The target is a DNA-binding HxlR family transcriptional regulator from Methanococcus voltae.

Target sequence: MSSKKILDKLATEEDKEELAIATLINNYTTIALIKADLEEATSKKKMLKLQNNIDNEIFQICNELAQYMISKDLDEMEYLGILVKVDKETKNISFEPNPNYNY

Starting minibinder: HESPVEKYLREKRRMALRGALLQAAAAAKLAKHLGDFELARRIEKLADKIKYILRKNIRVTSETALDLAQQARDFAKEVLKVLRRKERAGLLAQ

Structure prediction before any mutation:
Amino acid sequence: MSSKKILDKLATEEDKEELAIATLINNYTTIALIKADLEEATSKKKMLKLQNNIDNEIFQICNELAQYMISKDLDEMEYLGILVKVDKETKNISFEPNPNYNY
Amino acid sequence: HESPVEKYLREKRRMALRGALLQAAAAAKLAKHLGDFELARRIEKLADKIKYILRKNIRVTSETALDLAQQARDFAKEVLKVLRRKERAGLLAQ
């Protein structure tokens, strides 16, 4: 394997990792919107069951992102105007817009 | 005169658009690295549409925000299929 092929392979793995993180964040923000919509339009019985499943998915996504950030020794990271912060003591994660980000 | 509930939902819709943009941008970057420039161009059209909505503060429905987010997920799946095919070809050819 040539040096160029080795470097291309390493760059592809970095892009693949970035896409995996981006996928987790898009899934979180999608589910958070669905949750917000359900809270405003709820049929009590049906929506309570769906809410529990939604909360479980959010919990799993947040755990994966927290583990990633702790493994990289990161307290926060930013992707295209989304600030992701972890409290390393509680393992709590937050997602916030960067109000100053220009698109 | 937007209510607090309307503001909350509008902000959640905007966050969904930011998530969609992030995934689309990451997918396009990987597609370019894989040399699939036609796929990258298709994904960049989606990304540019989302950027325009965010930059101009255009209000969208939840249905529209969720649809754009799903398009980004679908493109990510397309790019990962291209990656898997190139990995198989590279392993067999090399």

All structures and effects on binding described here are computed predictions, not measurements.

## Round 1

The binder receives Q23M, L83N and E87A. Its Gln23 hydrogen-bonds to target Thr23 and Asn26, Leu83 rests against target Lys16, and Glu87 sits near the like-charged target Glu13. Judged against the incumbent, here the starting design, the predicted effect on binding is neutral, so the changes are dropped.

Met23 keeps the packing without the hydrogen bonds, Asn83 only grazes the target, and Ala87 removes the charge conflict. Losses and gains may cancel.

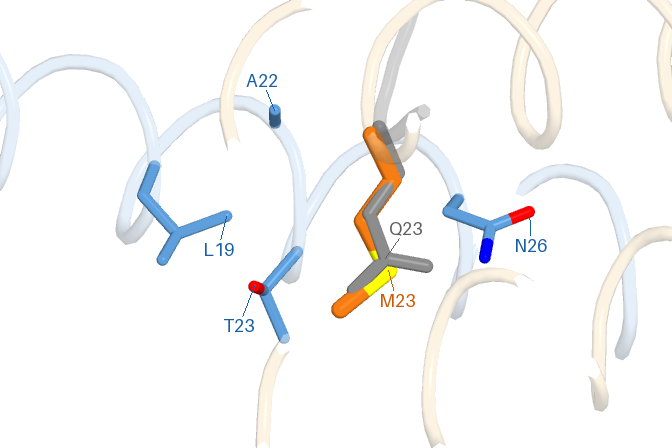
Q23M beside target Ala22, Thr23 and Asn26, with the old side chain gray, the new one orange and target residues blue. In every panel, a dashed line is a polar contact in that particular model; only those that persist from model to model count as bonds in the text.

## Round 2

Next come K29H, L54W and R73I. Binder Lys29 forms salt bridges with target Asp15 and Glu18, Leu54 touches target Tyr103, and Arg73 hydrogen-bonds to target Thr30. These changes yield a binder predicted to be equivalent to the incumbent, which stays.

His29 hydrogen-bonds to target Asp15, while Trp54 and Ile73 make little contact. The original contacts appear individually dispensable, perhaps helped by binder Lys51 now reaching target Tyr103.

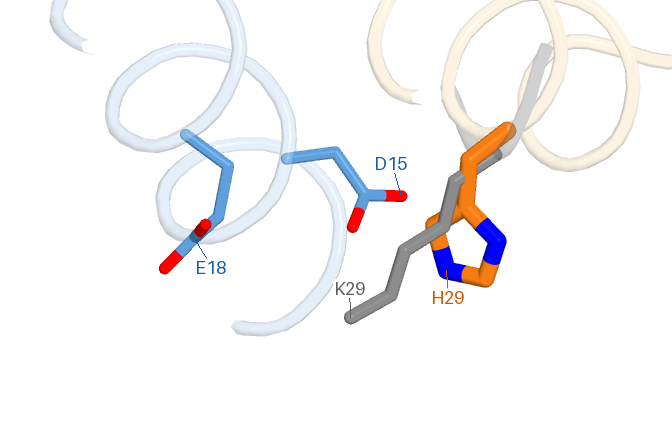
K29H beside target Asp15 and Glu18.

## Round 3

This round combines S62L, R73K and L83M. Binder Ser62 hydrogen-bonds to target Asp37, Arg73 to target Thr30, and Leu83 meets target Lys16. The changes are expected to leave binding as it is, and are not kept.

Lys73 and Met83 preserve their predecessors' roles, as similar side chains often do. Leu62 lies against target Leu33 and Asp37, possibly making up in packing for the missing hydrogen bond.

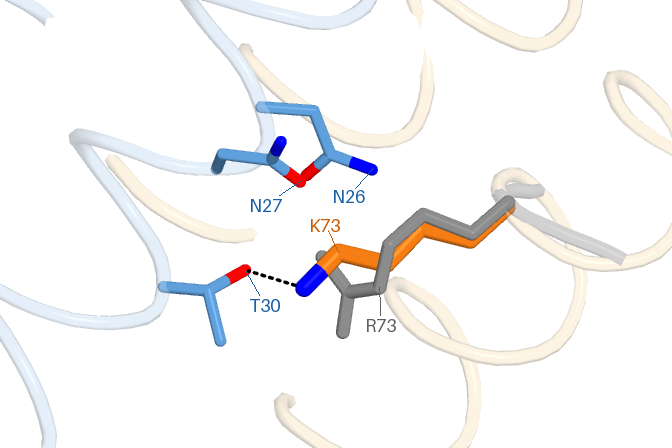
R73K beside target Asn26, Asn27 and Thr30.

## Round 4

The changes are V5H, M15Y and Q23N. Binder Val5 touches target Glu40, Met15 nestles among target Thr29, Ile82, Phe95 and Pro97, and Gln23 bonds to target Thr23 and Asn26. By prediction, this variant may well bind as tightly as the incumbent, which is retained.

Asn23 keeps both hydrogen-bond partners, suggesting that a shorter amide suffices. His5 still meets target Glu40. Tyr15 loses target Ile82 and Phe95 without evident cost.

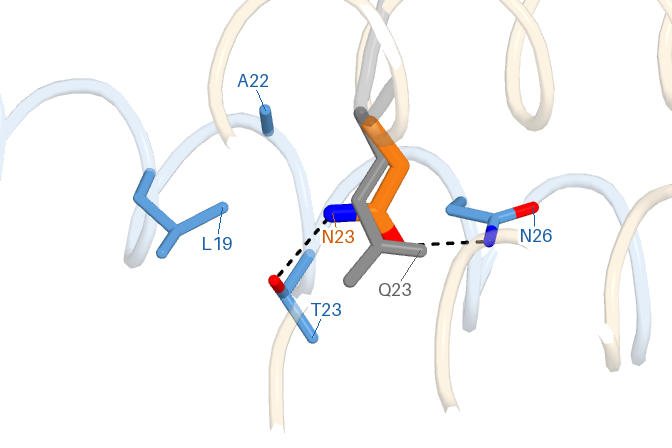
Q23N beside target Ala22, Thr23 and Asn26.

## Round 5

Now consider R13A, L30I and A69G. Binder Arg13 leans on target Leu33, Leu30 on target Asp15, and the backbone of Ala69 hydrogen-bonds to target Asn26. The computed effect is neutral, and the incumbent stands.

Ala13 still reaches target Leu33, and Ile30 adds target Leu19. Gly69 retains the bond, which needs no side chain. Little is lost, which probably explains the tie.

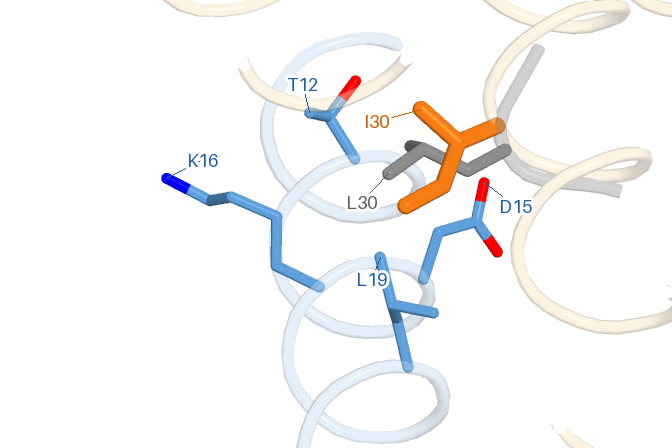
L30I beside target Asp15 and Leu19.

## Round 6

Here the changes are R13K, L22T and K77D. Binder Arg13 touches target Leu33, Leu22 packs against target Ala22, Ile25, Tyr79 and Leu80, and Lys77 has no lasting contact. They yield a predicted equal of the incumbent and are set aside.

Thr22 gives up target Ile25 and Leu80, but hydrogen-bonds to the backbone of target Tyr79, plausibly an even trade. Lys13 keeps its contact, and Asp77 makes none.

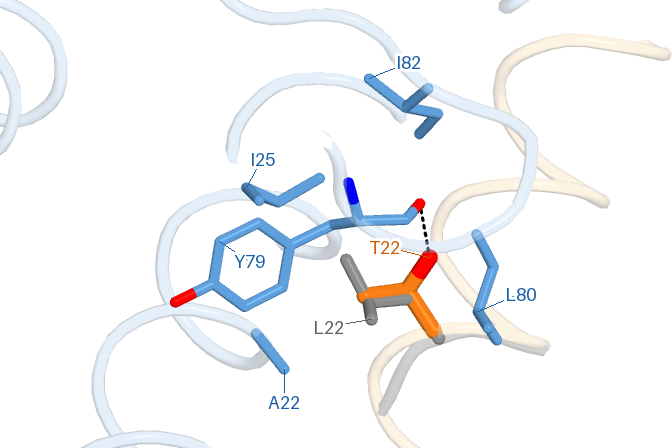
L22T beside target Ala22, Ile25, Tyr79 and Leu80.

## Round 7

This round tries L9F, A65L and A72K. Binder Leu9 lies on target Ala36 and Glu40, while Ala65 and Ala72 merely brush target Leu33 and Asn26, respectively. The changes are predicted to weaken binding and are discarded.

Phe9 keeps its partners, Leu65 packs against target Leu33, and Lys72 hydrogen-bonds to target Asn26. However, binder Lys12 and Ala16 lose target Leu33, and Val5 loses target Glu40. The added bulk may displace the first helix, though no single change can be blamed.

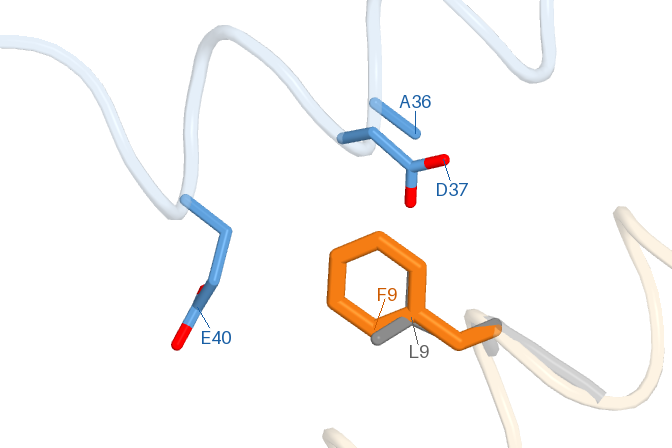
L9F beside target Ala36 and Glu40.

## Round 8

The next set is V5N, K12W and R18F. Binder Val5 meets target Glu40, Lys12 meets target Leu33, and Arg18 hydrogen-bonds to target Tyr103 and the Gly81 backbone. The variant may well match the incumbent in modelled binding, and is not adopted.

Trp12 spreads across target Tyr28, Thr29, Ala32 and Leu33, and Phe18 across target Leu80, Gly81, Ile82 and Tyr101. Asn5 scarcely makes contact. Aromatic packing seems to compensate for lost hydrogen bonds.

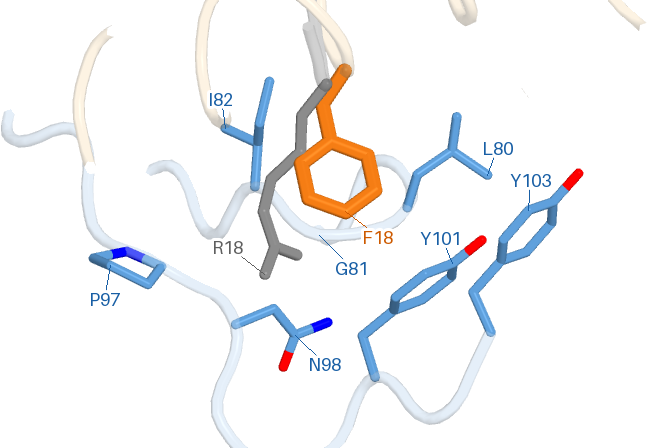
R18F beside target Leu80, Gly81, Ile82, Tyr101 and Tyr103.

## Round 9

The binder takes L9M, L22T and L83M. Its Leu9 touches target Ala36 and Glu40, Leu22 the hydrophobic patch around target Tyr79, and Leu83 target Lys16. The predicted effect is neutral, so the incumbent continues.

Met9 shifts to target Ala36 and Asp37, as neighboring binder residues 5, 8 and 12 lose contacts. Thr22 again bonds to the target Tyr79 backbone, and Met83 still meets target Lys16. This looks like rearrangement without net gain.

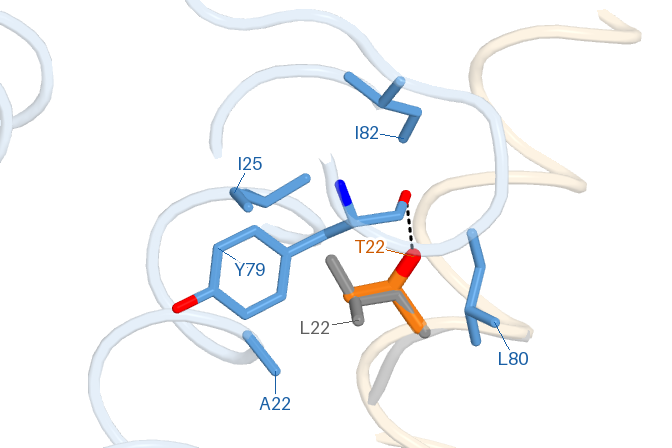
L22T beside target Ala22, Ile25, Tyr79 and Leu80.

## Round 10

Now come G19K, L54M and L66N. Binder Gly19 lies faintly against target Asn26, Thr29 and Ile82, Leu54 touches target Tyr103, and Leu66 covers target Thr30, Leu33 and Ile34. The result is a far looser binder by prediction, and it is rejected.

Lys19 pushes among target Ile25, Ile82 and Phe95 and hydrogen-bonds to Thr29. Met54 keeps its partner, Asn66 nearly loses contact, and binder residues 5, 8 and 9 shed contacts. Forcing a long, charged side chain into hydrophobic surroundings is a likely cost, but uncovering target Leu33 and Ile34 may contribute.

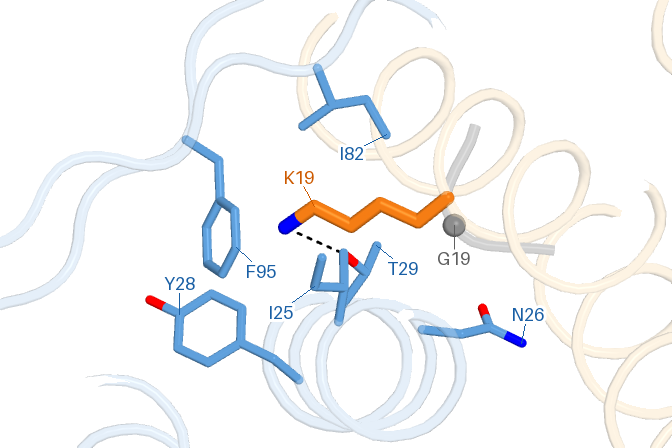
G19K beside target Ile25, Thr29, Ile82 and Phe95.

## Round 11

The changes are F37E, Y52R and L66K. Binder Phe37 and Tyr52 have no steady partner on the target, while Leu66 covers target Thr30, Leu33 and Ile34. Predicted binding is left as it is, and nothing carries forward.

Glu37 and Arg52 remain outside the interface. Lys66 still packs against target Leu33 and Ile34 and forms a salt bridge with Asp37. Lysine probably fits because its hydrocarbon stem can stand in for leucine while its tip reaches the acid.

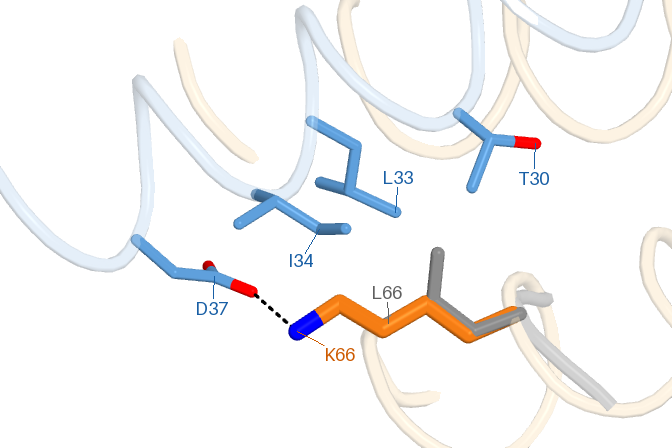
L66K beside target Leu33, Ile34 and Asp37.

## Round 12

This round brings K12N, A20I and L34R. Binder Lys12 touches target Leu33, the Ala20 backbone bonds to target Asn26, and Leu34 grazes target Thr12. The variant may well bind as tightly as the incumbent in the model, and is passed over.

Asn12 meets target Leu33 and Ala36, Ile20 keeps the backbone bond, and Arg34 settles against target Thr12. Scattered gains and losses elsewhere appear to balance.

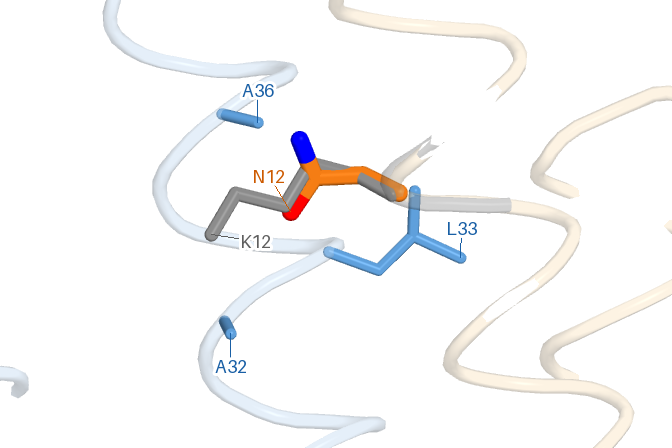
K12N beside target Leu33 and Ala36.

## Round 13

Next are L9M, L54M and L92I. Binder Leu9 rests on target Ala36 and Glu40, Leu54 on target Tyr103, and Leu92, in the C-terminal tail, has no stable contact. The predicted effect is an improvement, and this variant becomes the incumbent.

Met9 meets target Ala36 and Asp37, and Met54 stays on target Tyr103. Ile92 only brushes target Thr12, but binder Ala93 and the Gln94 backbone now engage target Lys9. Since L9M causes the same local rearrangement as in round 9, which brought no gain, tail anchoring is an attractive explanation, although no variant isolates it.

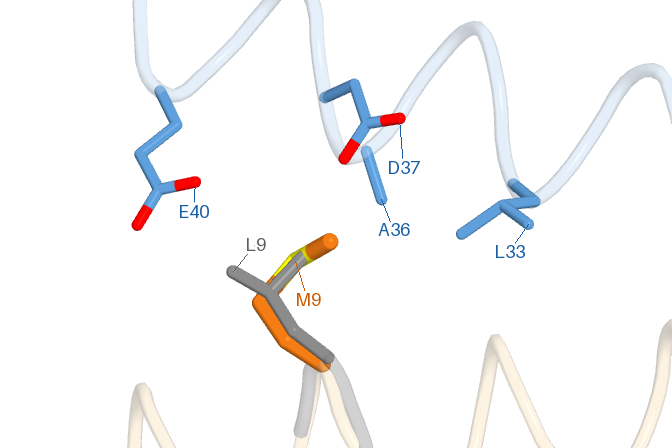
L9M beside target Ala36, Asp37 and Glu40.

## Round 14

The new incumbent receives L66K, R73N and L83Y. Its Leu66 covers target Thr30, Leu33 and Ile34, Arg73 bonds to target Thr30, and Leu83 touches target Lys16. These yield a binder of equivalent predicted strength and are not retained.

Lys66 again pairs with target Asp37, and Tyr83 hydrogen-bonds to target Glu13. Asn73 makes only faint contact, and the tail's bond to target Lys9 disappears, perhaps offsetting those gains.

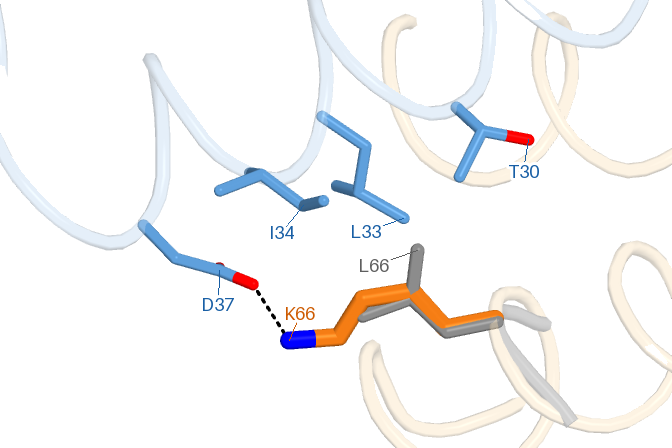
L66K beside target Leu33, Ile34 and Asp37.

## Round 15

Consider K12R, L30M and L80M. Binder Lys12 now only skims target Ala32, Leu33 and Ala36, Leu30 meets target Asp15, and Leu80 meets target Leu19. The changes are expected to leave binding unaltered, so the incumbent remains.

Both methionines keep the leucines' partners, and Arg12 remains marginal, so conserved chemistry probably accounts for the tie. The tail also reaches target Lys5, without apparent benefit.

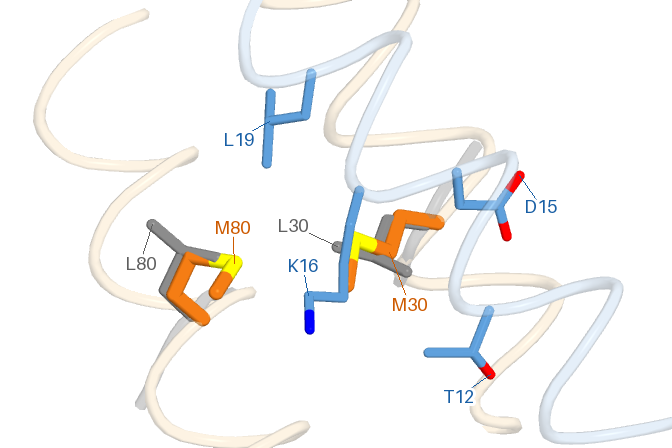
L30M and L80M beside target Asp15 and Leu19.

## Round 16

This set is L22Y, Q23S and A69H. Binder Leu22 occupies the patch around target Tyr79, Gln23 hydrogen-bonds to target Thr23 and Asn26, and the Ala69 backbone also bonds to that asparagine. By prediction, the variant may well bind less tightly than the incumbent, and it is dropped.

Tyr22 keeps leucine's partners, while Ser23 loses the hydrogen bonds. His69 bonds to target Asn26 and Thr30, but binder Leu66 and Arg73 both lose that threonine. Met23 also lacked those bonds in round 1, without a net penalty, so lost packing at 23 or crowding by the rings seems likelier.

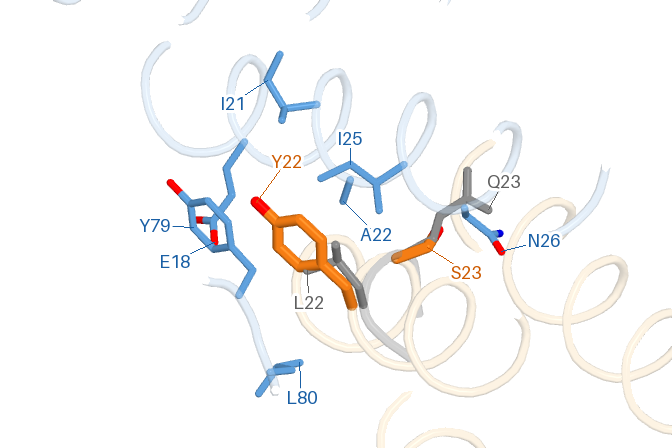
L22Y and Q23S beside target Ala22, Ile25, Asn26, Tyr79 and Leu80.

## Round 17

The changes are R13A, L66F and I92L. Binder Arg13 and Leu66 both touch target Leu33, with Leu66 also covering target Thr30 and Ile34, and Ile92 grazes target Thr12. The predicted effect is a reduction in binding, so the incumbent holds.

Ala13 hardly reaches target Leu33, and Phe66 loses it. With leucine back at 92, the tail releases target Lys9. R13A was tolerated in round 5, so suspicion falls more on the phenylalanine or the freed tail.

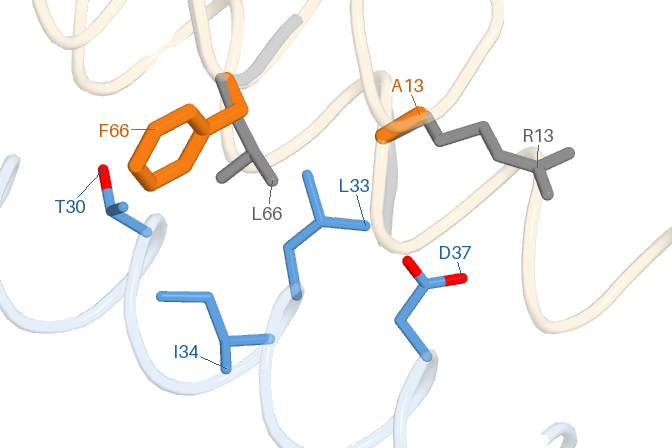
L66F and R13A beside target Thr30, Leu33 and Ile34.

## Round 18

This round combines L22T, L66R and A69V. Binder Leu22 sits in the patch around target Tyr79, Leu66 covers target Thr30, Leu33 and Ile34, and the Ala69 backbone bonds to target Asn26. Together they yield a binder predicted to be tighter, which becomes the incumbent.

Thr22 bonds to the target Tyr79 backbone, Arg66 trades its packing for a salt bridge with target Asp37, and Val69 packs against target Thr30. Both L22T and a lysine bridging from 66 appeared in neutral rounds, so the gain may come from arginine's geometry, from valine covering the vacated threonine, or from the combination.

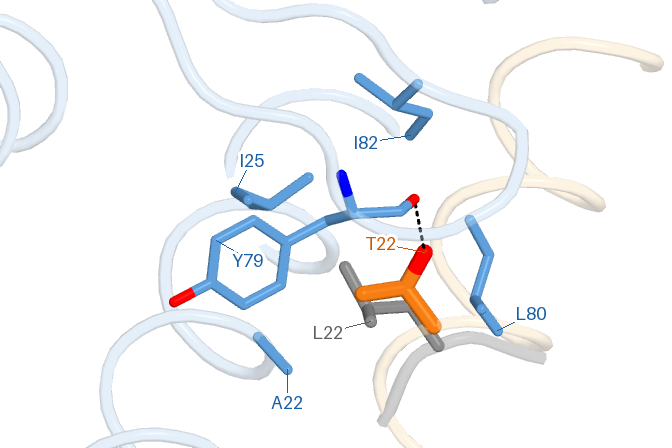
L22T beside target Ala22, Ile25, Tyr79 and Leu80.

## What the target wants

The round 18 design is the best overall, carrying L9M, L22T, L54M, L66R, A69V and L92I. It is predicted to bind far better than the start, with a confidently modelled interface.

Final sequence: HESPVEKYMREKRRMALRGALTQAAAAAKLAKHLGDFELARRIEKLADKIKYIMRKNIRVTSETARDLVQQARDFAKEVLKVLRRKERAGLIAQ

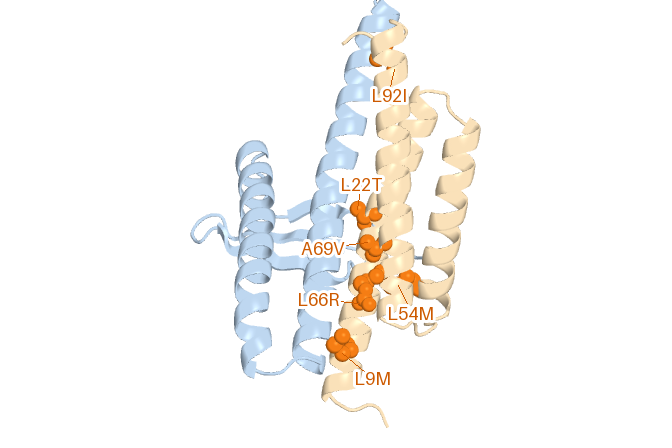
The whole final complex, with the target pale blue, the binder pale orange and side chains that differ from the start as orange spheres.

The binder's first and third helices carry most of the interface. The predictions favor nonpolar packing from Met9 near target Ala36, Met15 near target Ile82 and Phe95, and Val69 on target Thr30, with leucine or methionine at 80 against target Leu19. Binder Leu21, Met54 and Arg55 gather around target Tyr103, and isoleucine at 92 accompanies a tail anchored on target Lys9.

Among polar contacts, they favor threonine at 22 for the target Tyr79 backbone, an amide at 23 for target Thr23 and Asn26, and positive side chains facing acids: Arg66 for target Asp37 and Lys29 for target Glu18. Binder positions 12, 30, 73 and 83 tolerate variety.

Because changes always come in groups, the warnings are inferences. The predictions argue most strongly against lysine at 19 together with asparagine at 66. They also disfavor combined bulk at 9, 65 and 72, rings at 22 and 69 alongside serine at 23, and phenylalanine at 66 with a released tail. A larger side chain that gains contacts is suspect whenever its neighbors lose theirs.